# Replacements on a Minibinder for Serine Acetyltransferase

The target is serine acetyltransferase from Flavobacteriaceae; the sequence used may be one domain of it.

Target sequence: MKKLKKLVLSDLKRYGYENNFFNAYFKIPGFRFSLYLRITQSLKSNKILYNLCKIMLRQMSYKYGIDIYPTTRIGKGFYIGHFGGIVVNGNTSIGNNVNISQGVTIGRISNGKNQGVPVIGDLVWLGASSVIVGGITIGSGSVIGPGSYVNFDVPENCLVMGNPGKIIKTGYINGMNNNICV

Starting design, a 70-residue minibinder: MSLEDIEEMIMLFFYIYLVKDIDPNANTESVLEIIRREFDELDLGPGIKRRLRRLARMLERFFRRRRRRR

Folding the sequences together gives this model.
Amino acid sequence: MKKLKKLVLSDLKRYGYENNFFNAYFKIPGFRFSLYLRITQSLKSNKILYNLCKIMLRQMSYKYGIDIYPTTRIGKGFYIGHFGGIVVNGNTSIGNNVNISQGVTIGRISNGKNQGVPVIGDLVWLGASSVIVGGITIGSGSVIGPGSYVNFDVPENCLVMGNPGKIIKTGYINGMNNNICV
Amino acid sequence: MSLEDIEEMIMLFFYIYLVKDIDPNANTESVLEIIRREFDELDLGPGIKRRLRRLARMLERFFRRRRRRR
């Protein structure tokens, strides 16, 4: 219960709505979805409530176009910039203070090189309509530019752009993630 | 009761217990009056506020029944 509260309040802070819960709930679909995602995850040990909340969450997924399963590991301070077209494989791990924009796909590669599901580090910024696929790591602090296709490991503090994706800068100072939770 | 009502009831329950750290079973003063005052200060449409007040009354009746059973 205390952990759930801390996670939800950390998410709320990322939107700049600290101490403004009701306005965030009614005005920010990304925060609203994250709230019910975290509530559902907190009920995992109670199979009846967990399954009921999963059904509710699925309906919200249809409503907002945010497809993130409660199996997904997501650190504190999760920020969903806009709703629509977001798909995250349920085996994904996402670090702290990550930004995910509309239209982002985090997907599995089933066979061959880089088979698996991505691991997303802390303070990563995932730009609109980017595609991150395979058993790769996106290093902490990295920025995935809008529309980028990434199927390779990205070191920490990199800027990636393009389809196919390329590392454009290393040692990149990411100033994109606001209201960081420590 | 609609799906939206269920979602908002869960949200109100979360808000009371977890955000405000209020145990409505312990007592006392109407938690719902405290929440209603906060609703009135919000920039929300009158339709949303009316729905939330209805849901808050349902929660208050639920908690009052639980207190009487103890």
């Amino acid at each position: 219960m205390k952990k759930l509260k801390k996670l939800v309040l950390s998410d709320l802070k990322r939107y700049g709505y600290e101490n403004n819960f009701f306005n965030a709930y009614f005005k920010i679909p990304g925060f609203r979805f994250s709230l019910y995602l975290r509530i559902t995850q907190s009920l995992k040990s109670n199979k009846i409530l967990y399954n009921l909340c999963k059904i509710m969450l699925r309906q919200m997924s249809y409503k907002y176009g945010i497809d993130i399963y409660p199996t997904t590991r997501i650190g504190k301070g999760f920020y969903i910039g806009h709703f629509g077209g977001i798909v995250v494989n349920g085996n994904t791990s996402i670090g702290n203070n990550v930004n995910i924009s509309q239209g982002v796909t985090i997907g599995r590669i089933s066979n061959g090189k880089n088979q698996g599901v991505p691991v997303i580090g802390d303070l990563v910024w995932l730009g609109a309509s980017s595609v991150i696929v395979g058993g790769i790591t996106i290093g902490s602090g990295s920025v995935i530019g809008p529309g980028s296709y990434v199927n390779f490991d990205v070191p920490e503090n990199c800027l990636v752009m393009g389809n196919p994706g390329k590392i454009i800068k290393t040692g990149y100072i990411n100033g994109m993630n606001n209201n960081i939770c420590v | 009761m609609s799906l939206e009502d269920i979602e908002e009831m869960i949200m109100l329950f979360f808000y009371i217990y977890l955000v405000k750290d209020i145990d409505p079973n312990a007592n006392t003063e109407s938690v719902l009056e405290i929440i209603r005052r906060e609703f009135d200060e919000l920039d929300l449409g009158p339709g949303i506020k009316r729905r939330l007040r209805r849901l808050a009354r349902m929660l208050e009746r639920f908690f009052r029944r639980r207190r009487r059973r103890r």

No laboratory measurements were used here: every structure and every effect on binding is a computational prediction.

## Tryptophan 11, valine 15, glutamine 18, valine 42

Take the starting design as the first parent, the parent being the best design so far. What happens when methionine 11 to tryptophan, tyrosine 15 to valine and leucine 18 to glutamine, all on the binder's first helix, join leucine 42 to valine in a loop?

The variant is far inferior by the score, so the parent stays. In the parent, Met11 sits among the target's Phe21, Phe22, Tyr25 and Phe26, Tyr15 lies against Phe21 and Phe22, Leu18 touches Met1 and Leu4, and Leu42 touches Phe22. The model cannot place the variant reliably, so there are no new contacts to read. One likely factor is that valine and glutamine give up nonpolar or aromatic surface, but four replacements came together and none can be singled out.

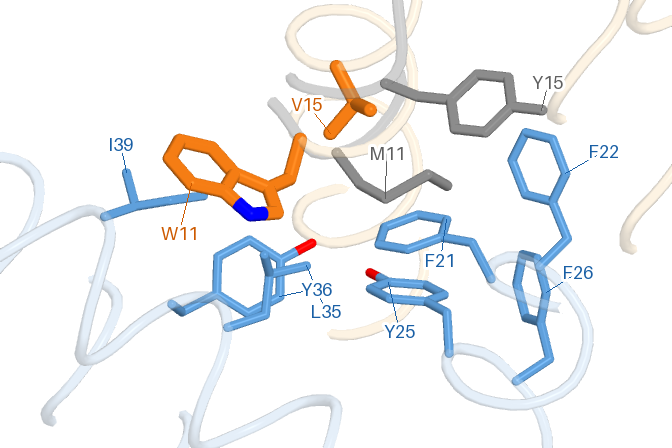
Methionine 11 to tryptophan and tyrosine 15 to valine laid onto the parent's pose, old side chains gray, new ones orange, and target residues including Phe21, Phe22, Tyr25 and Phe26 blue. Only one of the repeated predictions is pictured each time, with dashes for its possible hydrogen bonds; only those that persist from model to model count as bonds in the text.

## Tyrosine 8, methionine 10, methionine 14

Three first-helix residues change here: glutamate 8 to tyrosine, isoleucine 10 to methionine and phenylalanine 14 to methionine. Does the binder gain or lose?

It gains: predicted binding is improved, and all three replacements are carried into the new parent. Tyr8 keeps the contacts Glu8 had with the target's Tyr25 and Phe26. Met10 still meets Tyr36 and Met56 and adds Ile39 and Cys53. Met14 does less than Phe14, keeping Leu4 and Ile39 but losing Val8, Phe21 and Leu35. An aromatic ring probably suits Tyr25 and Phe26 better than a charged glutamate, though the gain belongs to the trio as a whole.

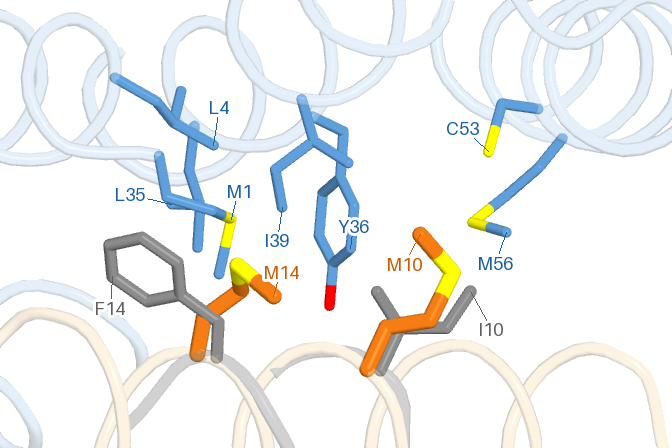
Phenylalanine 14 to methionine and isoleucine 10 to methionine, with target residues including Leu4, Tyr36, Ile39 and Met56.

## Histidine 7, leucine 11, phenylalanine 44, valine 52

How does the new parent respond to glutamate 7 to histidine and methionine 11 to leucine on the first helix, leucine 44 to phenylalanine in the loop, and leucine 52 to valine on the third helix?

The variant is predicted to bind much more weakly, and none of the four is kept. In the parent, Glu7 makes a backbone hydrogen bond to the target's Tyr36 and lies near Met56, Met11 fills its place among the four aromatics, and Leu44 and Leu52 both touch Phe26. No dependable placement comes out for the variant. Leucine is nonpolar like methionine but shorter, which may matter at position 11; the grouping leaves that open.

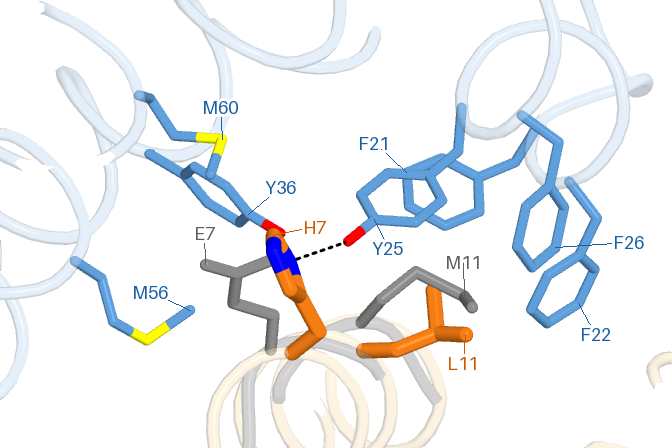
Methionine 11 to leucine and glutamate 7 to histidine, with target residues including Phe22, Phe26, Tyr36 and Met56.

## Lysine 6, valine 11, aspartate 12, phenylalanine 15

All four of these lie on the first helix: isoleucine 6 to lysine, methionine 11 to valine, leucine 12 to aspartate and tyrosine 15 to phenylalanine. Is the result stronger or weaker than the parent?

Much weaker, by prediction, and the parent is unchanged. Ile6 has no steady contact with the target, whereas Leu12 touches Phe22, Met11 reaches all four aromatics, and Tyr15 meets Phe21 and Phe22. The variant's pose is too uncertain to show what replaces them. Aspartate puts a charge where a nonpolar side chain met Phe22, a plausible cost, but its share cannot be separated from the others.

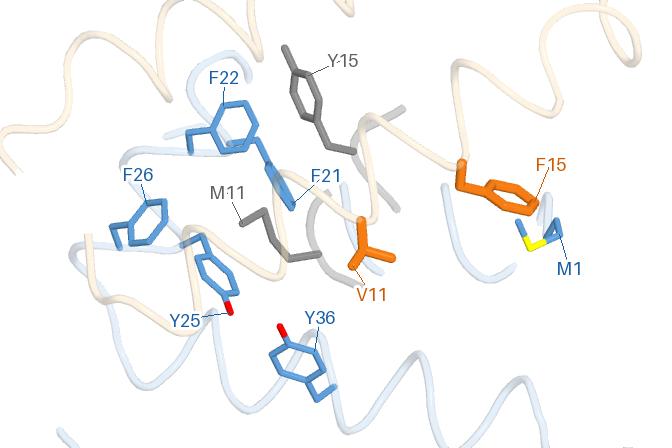
Methionine 11 to valine and tyrosine 15 to phenylalanine laid onto the parent's pose, with target residues including Phe21, Phe22, Tyr25 and Phe26.

## Leucine 14, serine 15, serine 18, tyrosine 39

Suppose methionine 14 becomes leucine, with tyrosine 15 to serine and leucine 18 to serine further along the first helix, and phenylalanine 39 to tyrosine on the second. Which way does the prediction move?

Sharply down: the variant is far inferior by the score and is set aside. The parent's Met14 touches the target's Leu4 and Ile39, Tyr15 meets Phe21 and Phe22, Leu18 covers Leu4 and Lys5, and Phe39 rests on Phe22. The variant has no trustworthy pose. The two serines are small and polar, so they probably give up nonpolar contact, though the effects of the leucine and tyrosine are mixed in.

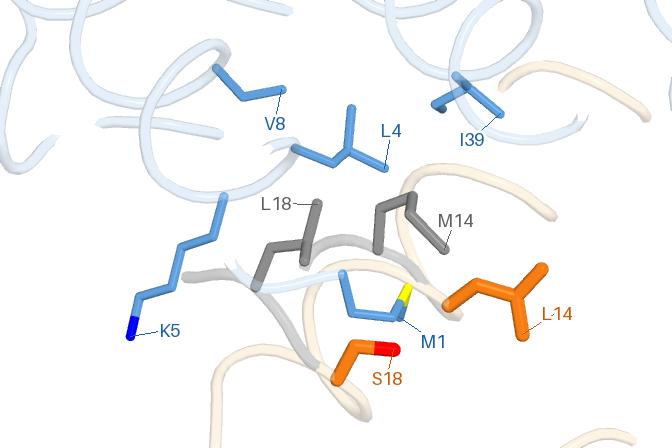
Methionine 14 to leucine and leucine 18 to serine laid onto the parent's pose, with target residues including Leu4, Lys5, Val8 and Ile39.

## Phenylalanine 3, isoleucine 11

Two first-helix residues change: leucine 3 to phenylalanine and methionine 11 to isoleucine. Is the pair tolerated?

No, predicted binding is greatly reduced, and the parent stands. This time the variant can be placed. Phe3 keeps Met56 of the target but loses Gln59, while Ile11 keeps Phe21, Phe22 and Tyr25 but loses Phe26. Elsewhere, the binder's Glu7 trades its backbone hydrogen bond to Tyr36 for a hydrogen bond to Tyr25, and Tyr8 no longer touches Tyr25. Isoleucine's shorter reach may explain the lost Phe26 contact, but the contact changes look modest beside so large a drop.

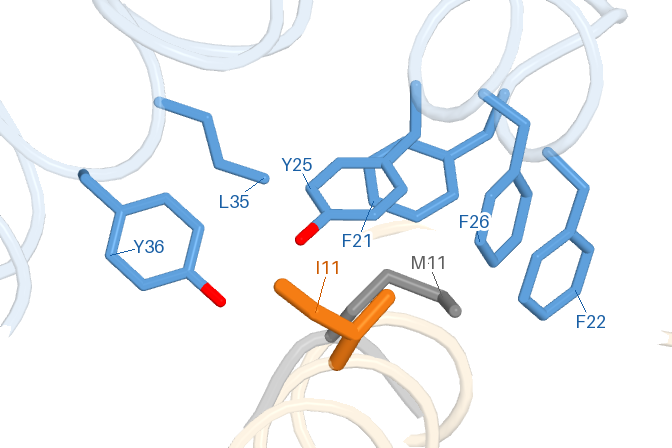
Methionine 11 to isoleucine, with target residues including Phe21, Phe22, Tyr25 and Phe26.

## Phenylalanine 11, valine 15

What if an aromatic ring arrives at one position and leaves another, through methionine 11 to phenylalanine and tyrosine 15 to valine?

The variant is predicted to bind far more weakly, so neither replacement is carried forward. In the parent, both residues face the target's Phe21 and Phe22, and Met11 also reaches Tyr25 and Phe26. The variant's placement is unreliable, so its contacts cannot be compared. Valine is smaller than tyrosine and has no ring, which probably weakens that patch; whether Phe11 also does harm is not resolved.

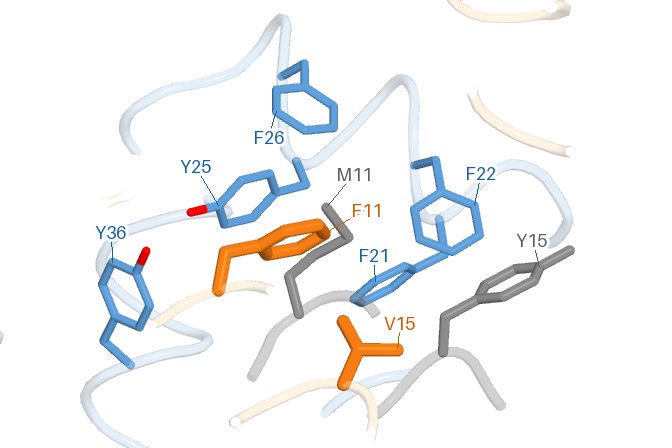
Methionine 11 to phenylalanine and tyrosine 15 to valine, with target residues including Phe21, Phe22, Tyr25 and Phe26.

## Valine 39, leucine 48

Away from the first helix, phenylalanine 39 to valine falls on the second helix and isoleucine 48 to leucine on the third. Do they shift the prediction?

They do, upward: the variant is superior by the score, and both replacements join the parent. The contacts do not account for it. Phe39 had rested on the target's Phe22, and Val39 has no steady contact at all. Ile48 had none, and Leu48 grazes Phe26 only lightly. The gain is real in the prediction, but its source stays unexplained.

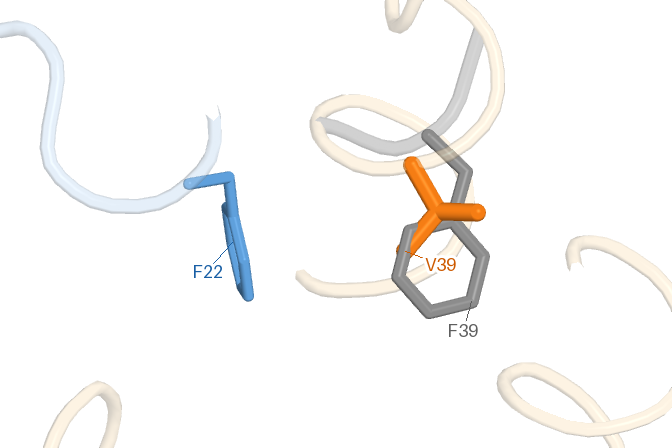
Phenylalanine 39 to valine, with the target's Phe22.

## Methionine 17, methionine 44

Can methionine stand in at two places at once, with tyrosine 17 to methionine on the first helix and leucine 44 to methionine in the loop?

Predicted binding is essentially unchanged, and the parent is kept as it was. Tyr17 had touched the target's Met1; Met17 makes only faint contact with Met1 and Lys5. Leu44 had rested on Phe26, and Met44 meets it more lightly. Both are swaps to another largely nonpolar side chain at contacts that were small to begin with, which may be why little changes.

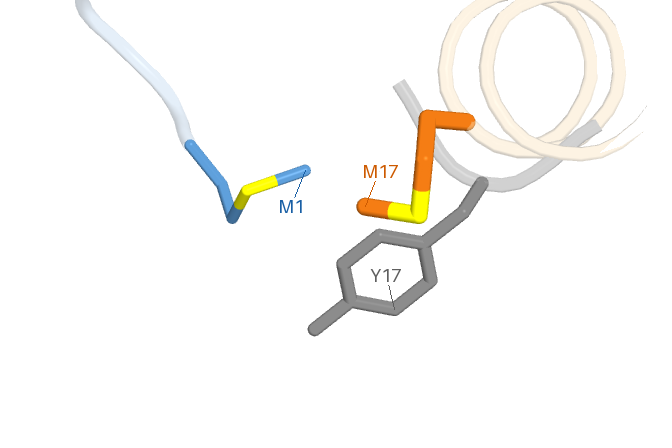
Tyrosine 17 to methionine, with the target's Met1.

## Arginine 11, arginine 38, phenylalanine 42

How does the parent take two added arginines, methionine 11 to arginine on the first helix and glutamate 38 to arginine on the second, alongside leucine 42 to phenylalanine in the loop?

Badly: the variant is far inferior by the score, and the parent remains. Met11 holds its place among the target's Phe21, Phe22, Tyr25 and Phe26, Glu38 touches Phe22, and Leu42 touches Phe22 and Phe26. None of the new side chains is placed with confidence. A positive charge at position 11 is probably costly in such an aromatic, nonpolar setting, but the other two replacements may contribute.

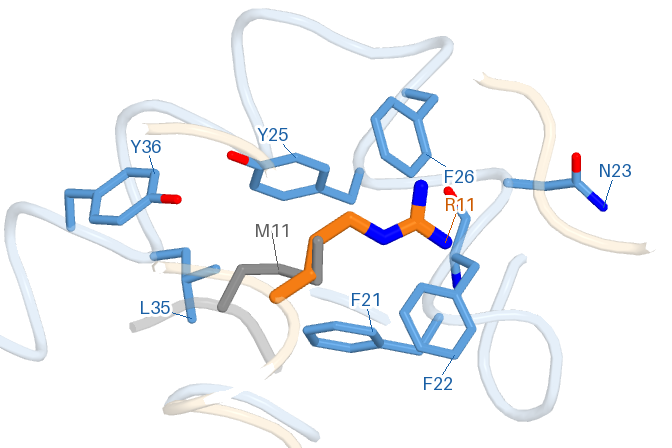
Methionine 11 to arginine laid onto the parent's pose, with target residues including Phe21, Phe22, Tyr25 and Phe26.

## Alanine 7, leucine 17, tyrosine 21

Along the first helix, glutamate 7 becomes alanine, tyrosine 17 becomes leucine and aspartate 21 becomes tyrosine. What does the model predict for the three together?

Much weaker binding, so all three are dropped. Asp21 forms a salt bridge with the target's Lys5, Glu7 makes its backbone hydrogen bond to Tyr36 and touches Tyr36 and Met56, and Tyr17 touches Met1. The variant has no well-defined pose. Tyrosine carries no negative charge to pair with Lys5, so loss of the salt bridge is a reasonable suspect, though not an isolated one.

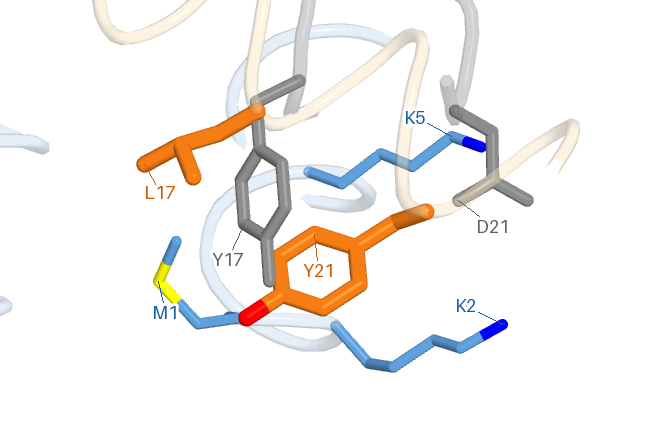
Aspartate 21 to tyrosine and tyrosine 17 to leucine laid onto the parent's pose, with the target's Met1, Lys2 and Lys5.

## Glutamine 12, methionine 42

Leucine 12 to glutamine, on the first helix, is paired with leucine 42 to methionine in the loop. Does the parent hold its ground?

It does, as the variant's predicted binding is greatly reduced. Leu12 and Leu42 both lie against the target's Phe22, and Leu42 also touches Phe26. The model does not settle on a pose for the variant. Glutamine is polar where leucine was not, which likely suits Phe22 less well; methionine 42 stays nonpolar, yet this pair cannot clear it of blame.

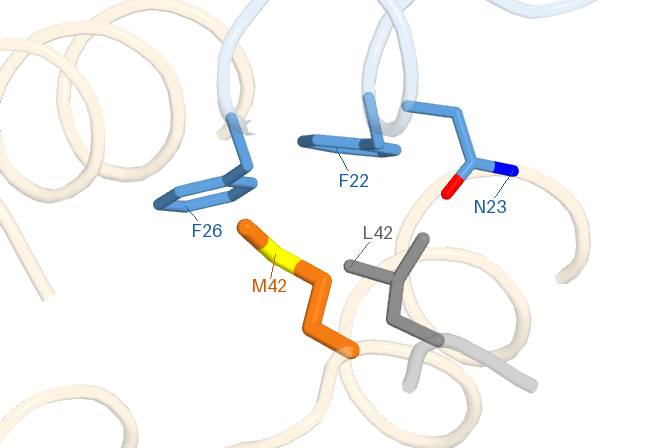
Leucine 42 to methionine laid onto the parent's pose, with the target's Phe22, Asn23 and Phe26.

## Methionine 7, methionine 17, lysine 22, alanine 69

Now glutamate 7 to methionine, tyrosine 17 to methionine and isoleucine 22 to lysine, all on the first helix, are combined with arginine 69 to alanine near the binder's far end. Is the set better or worse than the parent?

Better: the variant is predicted to bind more tightly, and all four replacements enter the parent. Met7 keeps the backbone hydrogen bond to the target's Tyr36 and the contacts with Tyr36 and Met56, and adds Met60. Lys22 hydrogen-bonds to Asn19, where Ile22 had no steady contact. Met17 touches Met1 and Lys5 only lightly, and residue 69 makes no steady contact before or after. A nonpolar side chain probably suits the two target methionines better than a charged one, but the gain cannot be divided among the four.

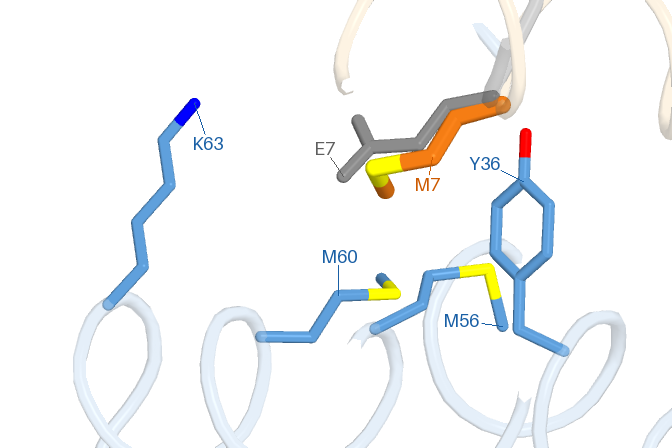
Glutamate 7 to methionine, with the target's Tyr36, Met56, Met60 and Lys63.

## Methionine 3, glutamate 44

What becomes of the parent when leucine 3 to methionine, near the start of the first helix, is joined by leucine 44 to glutamate in the loop?

Very little: predicted binding is about the same, and neither replacement is adopted. Met3 keeps the target's Met56 but gives up Gln59, and Glu44 only skims Phe26, where Leu44 had made fuller contact. That a charged side chain costs so little suggests that position 44 contributes modestly.

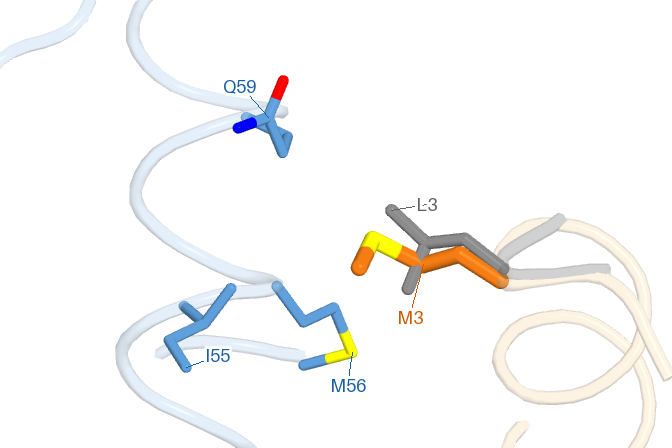
Leucine 3 to methionine, with the target's Ile55, Met56 and Gln59.

## Glutamine 11, asparagine 18, glutamine 44

Three nonpolar residues turn polar: methionine 11 to glutamine and leucine 18 to asparagine on the first helix, and leucine 44 to glutamine in the loop. How does the variant compare?

It is far inferior by the score, and the parent stays in place. Met11 now reaches the target's Leu35 as well as Phe21, Phe22, Tyr25 and Phe26; Leu18 covers Lys5, Leu9 and Phe21; Leu44 touches Phe26. The variant's pose is not dependable. Polar side chains are probably a poor match for the mostly nonpolar surroundings of positions 11 and 18, although the two are not tested apart.

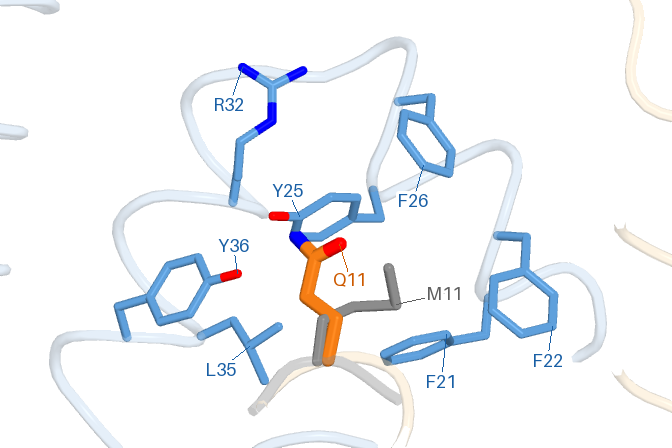
Methionine 11 to glutamine laid onto the parent's pose, with target residues including Phe21, Phe22, Tyr25, Phe26 and Leu35.

## Alanine 14, isoleucine 18, glycine 48

On the first helix, methionine 14 to alanine and leucine 18 to isoleucine are tried with leucine 48 to glycine on the third. Where does this leave predicted binding?

Reduced, plainly though not drastically, so the parent is retained. The variant is placed well enough to read. Ala14 loses the target's Leu4, Lys5 and Val8 and only brushes Leu35 and Ile39. Ile18 keeps Lys5, Leu9 and Phe21 and adds Val8, while Gly48 loses a light touch on Phe26. The short alanine side chain is the likeliest weak point, but glycine 48 could also play a part.

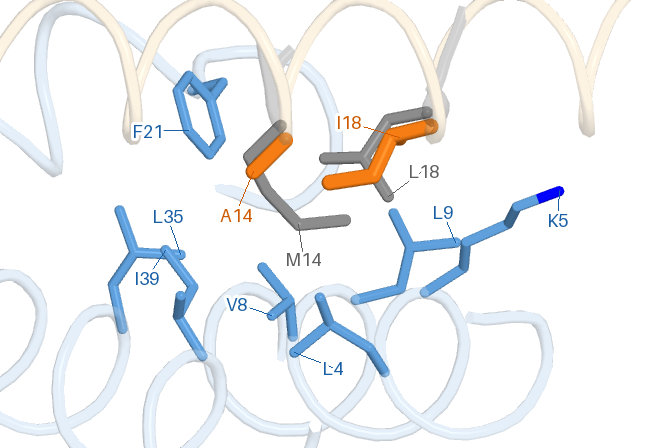
Leucine 18 to isoleucine and methionine 14 to alanine, with target residues including Leu4, Lys5, Val8 and Phe21.

## Arginine 11, tyrosine 38, alanine 44, alanine 52

Methionine 11 to arginine on the first helix comes with glutamate 38 to tyrosine on the second, leucine 44 to alanine in the loop and leucine 52 to alanine on the third. Does this company suit arginine?

The prediction says no: binding is modelled as far weaker, and the parent is untouched. Met11 has its five target neighbours, Glu38 touches Phe22, and Leu44 and Leu52 both rest on Phe26. The variant cannot be positioned reliably. Charge at position 11 is again a likely problem, and the two alanines offer less nonpolar surface, but the causes remain entangled.

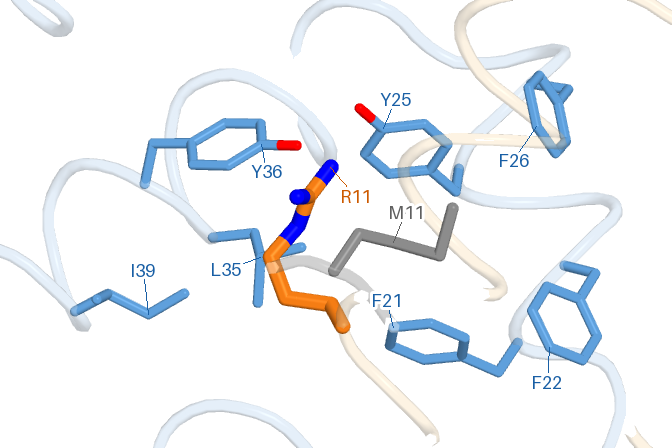
Methionine 11 to arginine laid onto the parent's pose, with target residues including Phe21, Phe22, Tyr25, Phe26 and Leu35.

## Valine 14, isoleucine 15, aspartate 17

Finally, methionine 14 to valine, tyrosine 15 to isoleucine and methionine 17 to aspartate fall close together on the first helix. Is the parent bettered?

No, the variant is predicted to bind far more weakly, and nothing is carried forward. Met14 touches the target's Leu4, Lys5 and Val8, Tyr15 lies on Phe21 and Phe22, and Met17 makes only slight contact with Met1 and Lys5. The variant yields no firm pose. Isoleucine lacks tyrosine's ring, which may weaken the contact with the two phenylalanines, but the three effects are not separated.

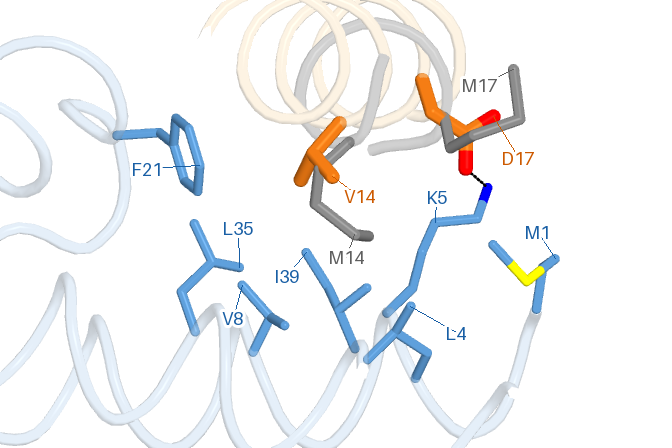
Methionine 14 to valine and methionine 17 to aspartate, with target residues including Met1, Leu4, Lys5 and Val8.

## The overall best design

The best design is the one that gained methionine 7, methionine 17, lysine 22 and alanine 69, on top of tyrosine 8, methionine 10, methionine 14, valine 39 and leucine 48. It is predicted to bind far more tightly than the starting design, with a confidently modelled interface.

Final design: MSLEDIMYMMMLFMYIMLVKDKDPNANTESVLEIIRREVDELDLGPGLKRRLRRLARMLERFFRRRRRAR

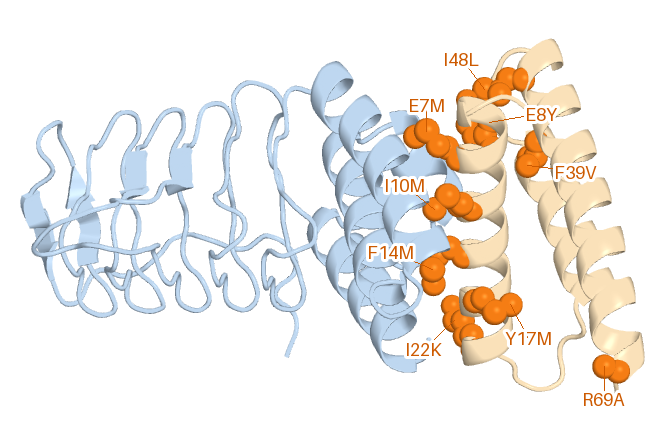
The whole final complex, with the target pale blue, the binder pale orange, and the side chains that differ from the start shown as orange spheres.

## What this target wants from a binder

The predictions favor a first helix that carries most of the interface with largely nonpolar side chains. Its centre is Met11, among the target's Phe21, Phe22, Tyr25, Phe26 and Leu35. Every variant that replaces it, whether with a larger, smaller, polar or charged residue, is far inferior by the score, though always with other replacements alongside. Tyr15, against Phe21 and Phe22, has a similar history and the same caveat, so keeping both is the safer choice.

Around them, leucine is favored at 12 and 18, where the variants with polar or charged replacements all fare far worse. Isoleucine at 18 preserves the contacts, but in a variant that is weaker overall. Methionine is the best choice seen at 14, and methionines at 7 and 10 and tyrosine at 8 came in with improved sets. At the helix's end, Asp21 is worth keeping for its salt bridge with the target's Lys5, and Lys22 adds a hydrogen bond to Asn19.

Other places look more forgiving. Position 3 accepts methionine, 17 accepts methionine, and 44 accepts methionine or glutamate with little predicted change. Valine at 39 came with a gain despite losing a contact, a reminder that counting contacts does not always forecast the result. The main things to avoid are charged or polar side chains facing the target's aromatic patch, and small ones where Met14 and Tyr15 now sit.